Interviewer: The target is a metal-binding protein from Paenibacillaceae: MQLEVQSLLARGEPVRLRESLDVVPLLAGMRGAEPVGPMEAELTARPAGGLIEVSGRLTGRIRLACSRCLTPLEETYDIPYAETFKPVPEGREDKEEDADIVPFSGSRLELRPYLESELLLHLPLAPLCDEACRGLCPECGQNLNERECGCRRERIDPRLEALRKLLDGGQQEDH

The starting design is a 65-residue minibinder: SLLAPYSRDVRMLIMRLLVHEMGRPPSEVERIVERTPDRPSRAATPPDERELAKREARRIHRELQ

This is the structural model for those sequences.
């Protein structure tokens, strides 16, 4: 999603942008996360005193998984976006100390990384189905919100199980 | 470290921004923070913490140049 900076500043008219974001790469580090339909960006870029003000909304739906028990979750997003960009000459260090102004160089401003960052800021760091989620048993995988598995009280000592498997002549896994 | 004054959630967001928006190598970002990453506290990050993370990541990025 690119803006022609020279053209925008010279014409002085706002530019409207509408584009779908491919969010699959952003979700790759989140187990069980995938989009439910497109993530839409509807933006307006306005020249303002040599700066570029970009505002609008990101909308979409994302399926997540509880970080503890993997139960599917579906989240609806309607994210306001607002950023101010400052063109700086190529090869010059930008001394802009206002952290709310984003410096960039070149004749084109690519907005996609900044829109992606806004989504990343709104994604939960650790999705939970419930604040009190107990997660999965590390031994058998039982969802402990549904029932107790009793693995540590009702099963044979895991060291004795491993020994029995060795004596029975079988390694079951070569990974 | 540069991130010591911030909550664990804000520190995680700052690291995400440094890597994703600013293109910093993950190994560099890991050296900026403590060895053990903080455990996230909740599913949703409040708006004021999102804005704080944005401003601080941009400031840190400029200082590393």
């Amino acid at each position: 999603m690119q803006l022609e900076v020279q053209s925008l500043l010279a014409r002085g008219e706002p530019v409207r942008l509408r584009e779908s974001l491919d969010v699959v790469p952003l979700l790759a580090g989140m187990r069980g996360a995938e989009p439910v339909g497109p993530m839409e960006a509807e933006l307006t870029a306005r020249p303002a005193g040599g700066l570029i003000e970009v505002s609008g909304r990101l909308t979409g739906r994302i399926r997540l998984a509880c970080s503890r028990c993997l139960t599917p979750l579906e989240e609806t997003y309607d994210i306001p976006y607002a950023e101010t960009f400052k063109p700086v000459p190529e090869g010059r260090e930008d001394k802009e100390e206002d952290a709310d102004i984003v410096p960039f160089s070149g004749s084109r401003l690519e907005l996609r990384p900044y829109l992606e960052s806004e989504l990343l800021l709104h994604l939960p760091l650790a999705p939970l189905c419930d604040e009190a989620c107990r997660g999965l048993c590390p031994e058998c995988g039982q969802n402990l919100n549904e029932r107790e598995c009793g693995c540590r009280r009702e099963r044979i000592d895991p060291r004795l199980e491993a020994l029995r498997k060795l004596l029975d002549g079988g390694q079951q896994e070569d990974h | 470290s540069l991130l010591a004054p911030y909550s664990r959630d804000v520190r995680m967001l700052i690291m995400r921004l440094l890597v994703h928006e600013m293109g910093r190598p993950p190994s560099e970002v890991e050296r900026i923070v403590e060895r053990t990453p903080d455990r996230p506290s909740r599913a949703a990050t409040p708006p004021d913490e999102r804005e704080l993370a944005k401003r601080e990541a941009r400031r840190i990025h400029r200082e590393l140049q």

Where do they meet?

Designer: The binder's first and third helices lie against a target helix bearing Leu120 and Leu121, the following loop with Leu125, and an acidic area around Glu83. All structures and binding changes here are computed predictions, not observations.

Interviewer: What about glutamine in place of Arg16 and leucine in place of Ala43?

Designer: Arg16, in the first helix, hydrogen-bonds to target Leu120's backbone and rests on Leu125, while the loop residue Ala43 only grazes the target. Predicted binding is about the same, so the start remains the working design. Both new side chains make only glancing contact, suggesting that arginine's bond is dispensable in this setting.

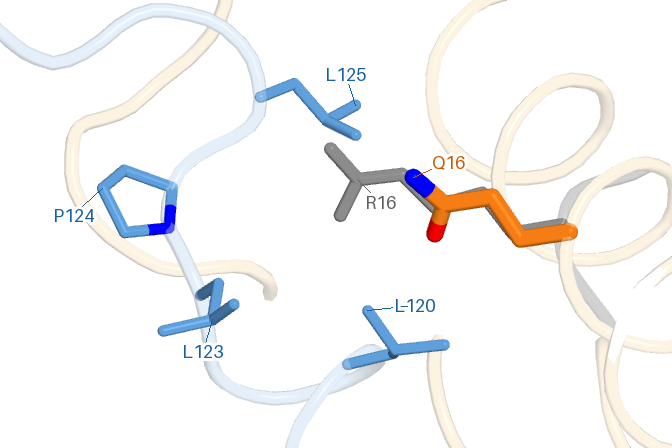
Glutamine (orange) in place of Arg16 (gray), with target Leu120, Leu123, Pro124 and Leu125 in blue. Each close-up shows one of several predicted models, with close polar atoms joined by dashes; the text goes by what most predictions agree on, which may be fewer bonds.

Interviewer: And asparagine in place of Glu21, glutamine in place of Lys54 and lysine in place of Arg62?

Designer: Glu21 touches target Tyr114 and hydrogen-bonds to Ser117. In the third helix, Lys54 forms salt bridges with target Glu83 and Glu118, and Arg62 bonds to Glu96's backbone. The variant ranks worse. It has no reliable placement; lost charge pairing may contribute.

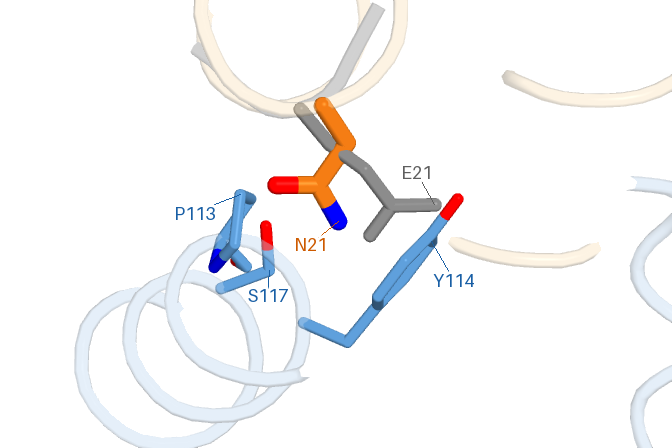
Asparagine in place of Glu21, overlaid on the earlier pose near target Tyr114 and Ser117.

Interviewer: What does glutamate in place of Pro47 do?

Designer: Pro47, early in the third helix, has no lasting target contact. Predicted affinity rises sharply, and this becomes the working design. The glutamate makes no steady contact either, but binder Glu51 no longer sits near the like-charged target Glu118. That relief, or a better-formed helix, may explain the gain.

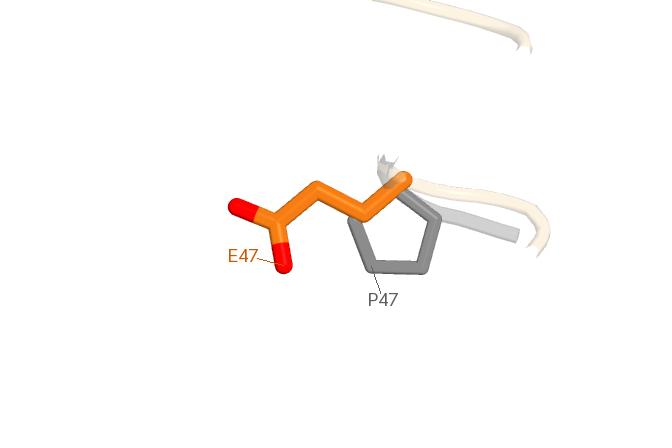
Glutamate in place of Pro47, with no target residue nearby.

Interviewer: How about asparagine in place of both Asp9 and Glu21, with methionine in place of Arg16?

Designer: Asp9 touches target Leu125, Arg16 bonds to the target backbone at Leu120 and Leu123, and Glu21 bonds to Ser117. Predicted binding is far weaker. The binder sits differently: Asn9 loses contact, Met16 meets target Leu125, and Asn21 takes over arginine's backbone partners. The original polar contacts may together position the first helix.

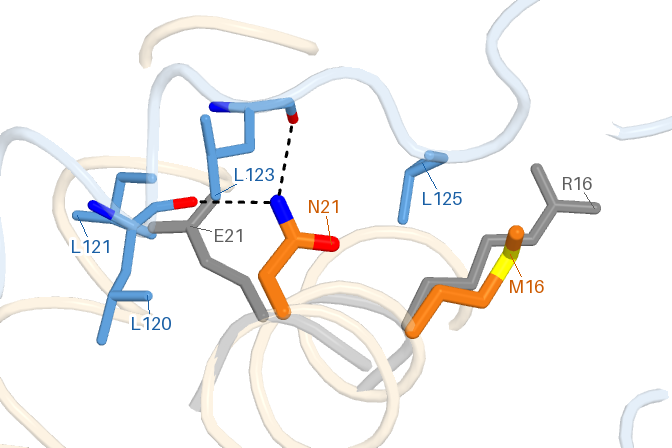
Asparagine in place of Glu21 and methionine in place of Arg16 near target Leu120, Leu123 and Leu125, with the old binder overlaid on the new pose.

Interviewer: Isoleucine in place of Leu13, with tryptophan in place of Arg55?

Designer: Leu13 lies against target Leu121, and Arg55 pairs with target Asp100. This is a much poorer predicted binder, with no dependable pose. Losing the salt bridge or branching near the helix backbone could be responsible.

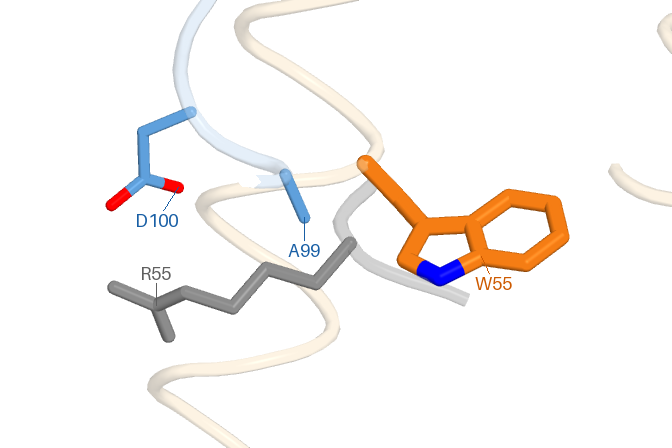
Tryptophan in place of Arg55, overlaid on the earlier pose beside target Ala99 and Asp100.

Interviewer: What of asparagine in place of Leu13, proline in place of Arg50 and leucine in place of Lys54?

Designer: All the original residues touch target Leu121; Arg50 also bonds to target His122, and Lys54 has its salt bridges. Predicted affinity falls steeply, and the placement is uncertain. The substitutions probably dismantle the packing around Leu121, and proline may distort the helix.

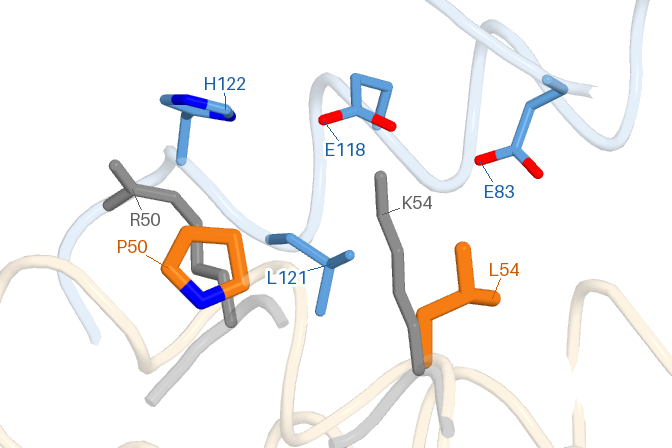
Leucine in place of Lys54 and proline in place of Arg50, overlaid on the earlier pose near target Glu83, Glu118, Leu121 and His122.

Interviewer: And leucine in place of Met12?

Designer: Met12, in the first helix, rests on target Leu125. The substitution is predicted to be harmless, but brings no gain and is not kept. Leucine makes the same contact, so either nonpolar side chain seems adequate.

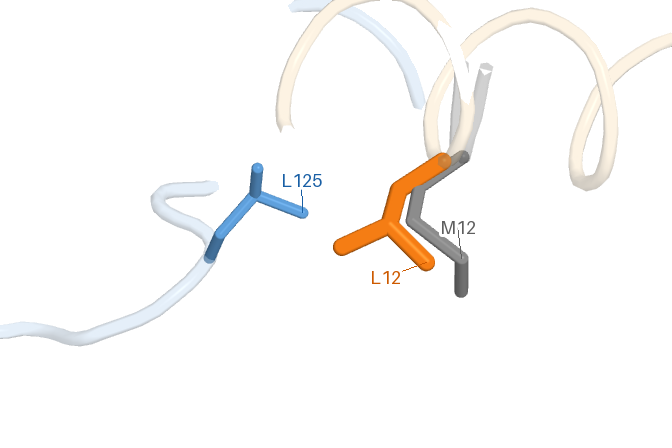
Leucine in place of Met12, beside target Leu125.

Interviewer: What happens with alanine in place of Arg35, Glu51 and Glu63?

Designer: Arg35 is in the second helix and the glutamates in the third, none steadily touching the target. The variant ranks better and becomes the working design. The alanines add no contacts to explain this, though a less negative binder might suit the acidic site.

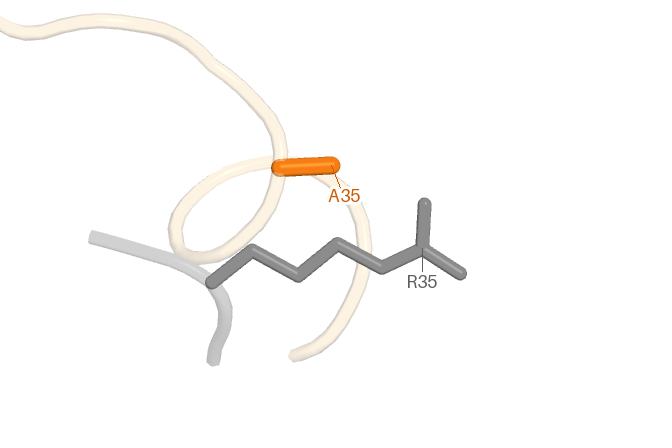
Alanine in place of Arg35, with the old binder overlaid on the new pose and no target residue nearby.

Interviewer: Tyrosine in place of both Leu13 and Arg58, plus glutamine in place of Arg50?

Designer: Leu13 and Arg50 meet target Leu121, Arg50 bonds to His122, and Arg58 pairs with target Glu83. The combination is predicted to be very harmful. No convincing pose emerges, perhaps because removing the arginines costs attraction to the acidic surface.

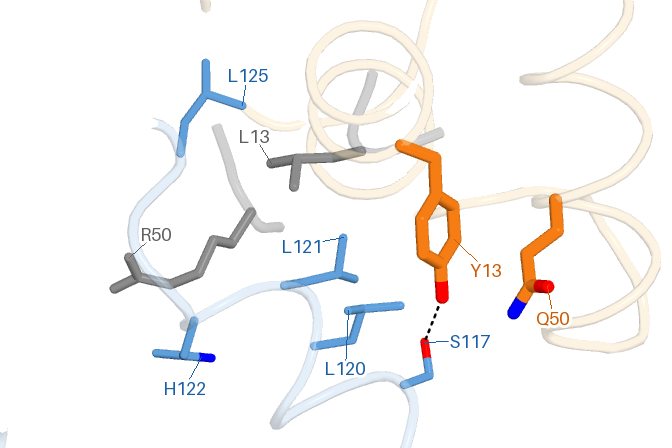
Tyrosine in place of Leu13 and glutamine in place of Arg50, near target Leu121, His122 and Leu125.

Interviewer: How does alanine in place of Leu17 fare?

Designer: Leu17 sits against target Ser117 and Leu121. Predicted binding is weaker. Alanine hardly reaches them, and binder His20 loses its hold on target Glu116, so leucine's bulk probably helps seat this stretch of helix.

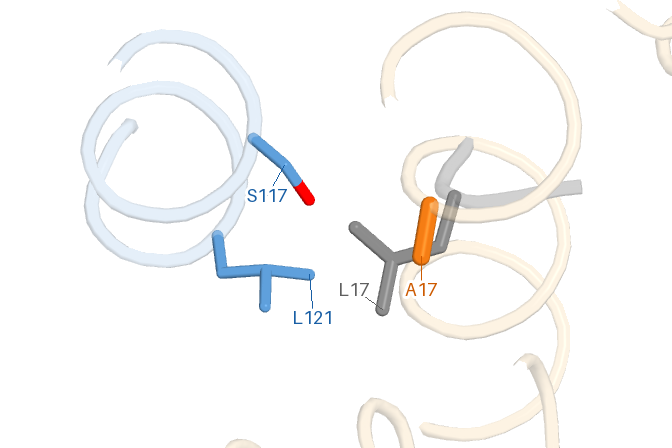
Alanine in place of Leu17, facing target Ser117 and Leu121.

Interviewer: And tyrosine in place of His20, with aspartate in place of Pro46?

Designer: His20 hydrogen-bonds to target Glu116 and touches Leu120, while Pro46 has no stable target contact. The variant ranks far worse. Tyrosine keeps only Leu120, and aspartate gains no partner. The lost bond is a plausible cause, though the change in the third helix may also matter.

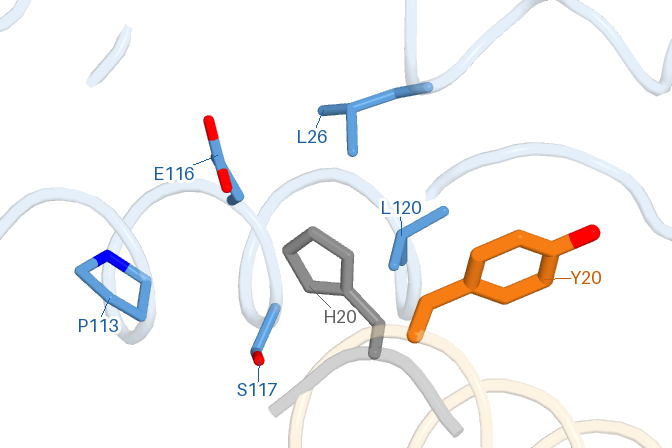
Tyrosine in place of His20, near target Glu116 and Leu120.

Interviewer: Serine in place of Arg50?

Designer: Arg50 lies along target Leu121 and His122, hydrogen-bonding to the histidine. Predicted affinity falls. Serine touches Leu121 and bonds to its backbone but loses His122, suggesting that arginine's reach matters.

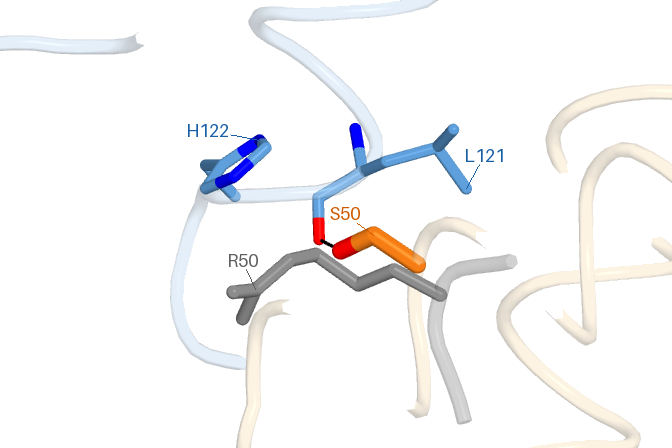
Serine in place of Arg50, beside target Leu121 and His122.

Interviewer: What about phenylalanine in place of Leu13 and methionine in place of Arg16?

Designer: Leu13 touches target Leu121; Arg16 bonds to the target backbone and rests on Leu125. This is a better predicted binder, and both substitutions carry forward. Phenylalanine spans target Leu121 and Leu125, and methionine meets Leu120. Binder Arg58 gains a bond to target Ala99's backbone, while Leu17 leaves Ser117. Broader nonpolar coverage may account for the improvement.

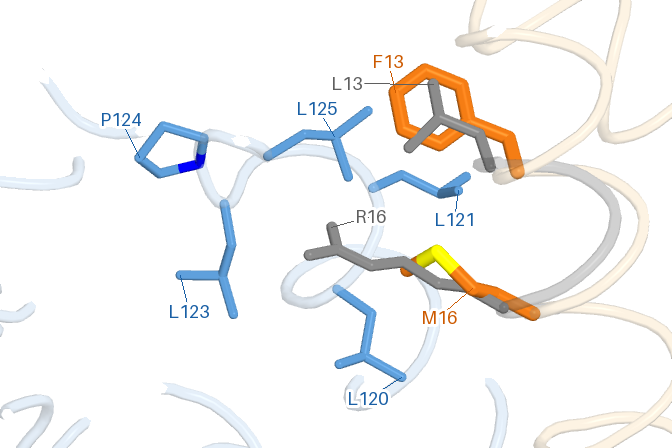
Phenylalanine in place of Leu13 and methionine in place of Arg16, near target Leu120, Leu121 and Leu125.

Interviewer: Phenylalanine in place of Met16, with leucine in place of Arg62?

Designer: Met16 touches target Leu120, and Arg62 bonds to the target backbone at Glu96, Asp98 and Ile101. Predicted binding is much weaker, with no trustworthy pose. Leucine's side chain cannot make those bonds, and the ring may crowd position 16.

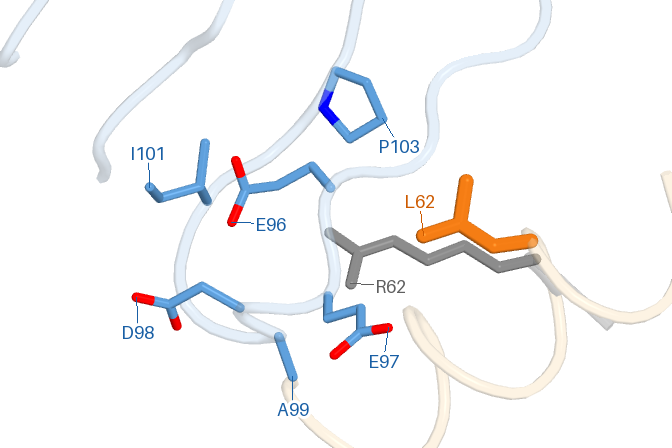
Leucine in place of Arg62, overlaid on the earlier pose near target Glu96, Asp98 and Ile101.

Interviewer: And arginine in place of Met16, with threonine in place of Met22?

Designer: Met16 rests on target Leu120, whereas Met22 has no persistent contact. Predicted affinity rises, giving a new working design. Arginine bonds to the target backbone at Leu120, Leu123 and Pro124, and threonine finds no partner. Binder Leu17 regains target Ser117, while Glu21 loses its packing but keeps its hydrogen bond. Arginine's bonds plausibly help, though threonine's share cannot be separated.

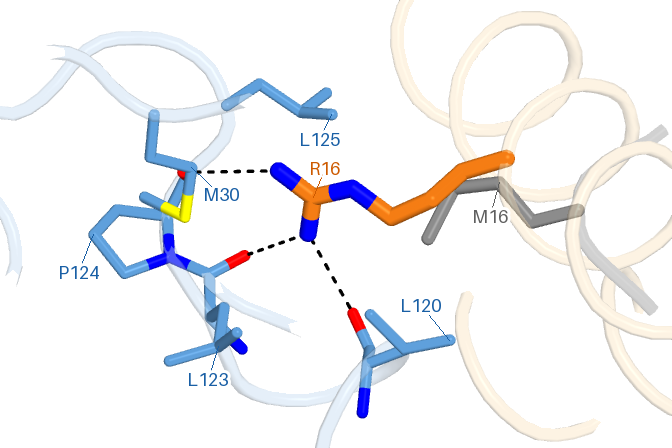
Arginine in place of Met16, near target Leu120, Leu123 and Pro124.

Interviewer: How about leucine in place of Met12 and valine in place of Arg55?

Designer: Met12 touches target Leu125, and Arg55 now rests on target Ala99. The variant ranks far worse. Leucine keeps its contact, but valine scarcely reaches the target. Despite some new contacts elsewhere, hydrogen bonds to target Ser117, His122 and Glu96 disappear. Since leucine alone appears harmless in an earlier design, valine, short and poorly suited to helices, is the likelier cause.

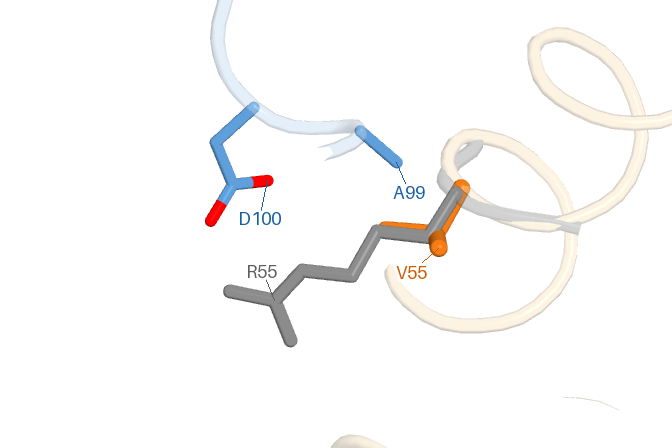
Valine in place of Arg55, near target Ala99 and Asp100.

Interviewer: Which design ranks best overall?

Designer: The one carrying Phe13, Thr22, Ala35, Glu47, Ala51 and Ala63, with Arg16 restored. It is a far better predicted binder than the start: SLLAPYSRDVRMFIMRLLVHETGRPPSEVERIVEATPDRPSRAATPEDERALAKREARRIHRALQ

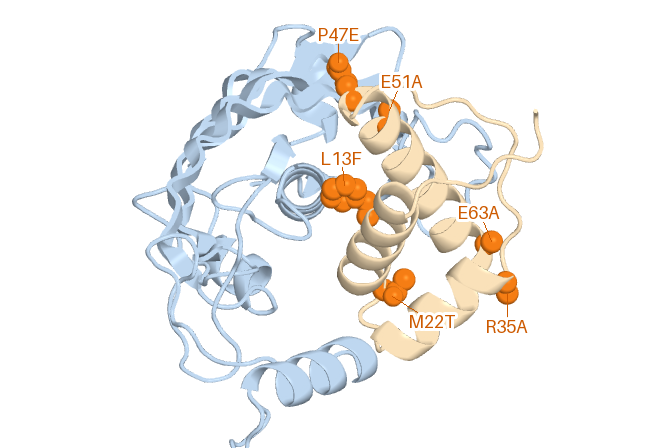
The final complex, with the target pale blue, the binder pale orange and side chains that differ from the start as orange spheres.

Interviewer: So what does this target want from a binder?

Designer: The predictions favor a nonpolar core with polar edges. On the binder's first helix, that means methionine or leucine at 12, phenylalanine at 13 and leucine at 17 to cover target Leu121 and Leu125. Beside them, Arg16 bonds to the target backbone, His20 to Glu116 and Glu21 to Ser117.

On the third helix they favor long, positive side chains: Arg50 for target His122, Lys54 and Arg58 for the acidic patch around Glu83, and Arg55 and Arg62 for the target loop from Glu96 to Ile101. Away from the interface, glutamate is preferred to proline at 47.

They disfavor shortening Leu17 or Arg50. Trading away the other basic contacts on the third helix, or the bonding groups at 20 and 21, also looks costly, although that evidence comes from combined substitutions.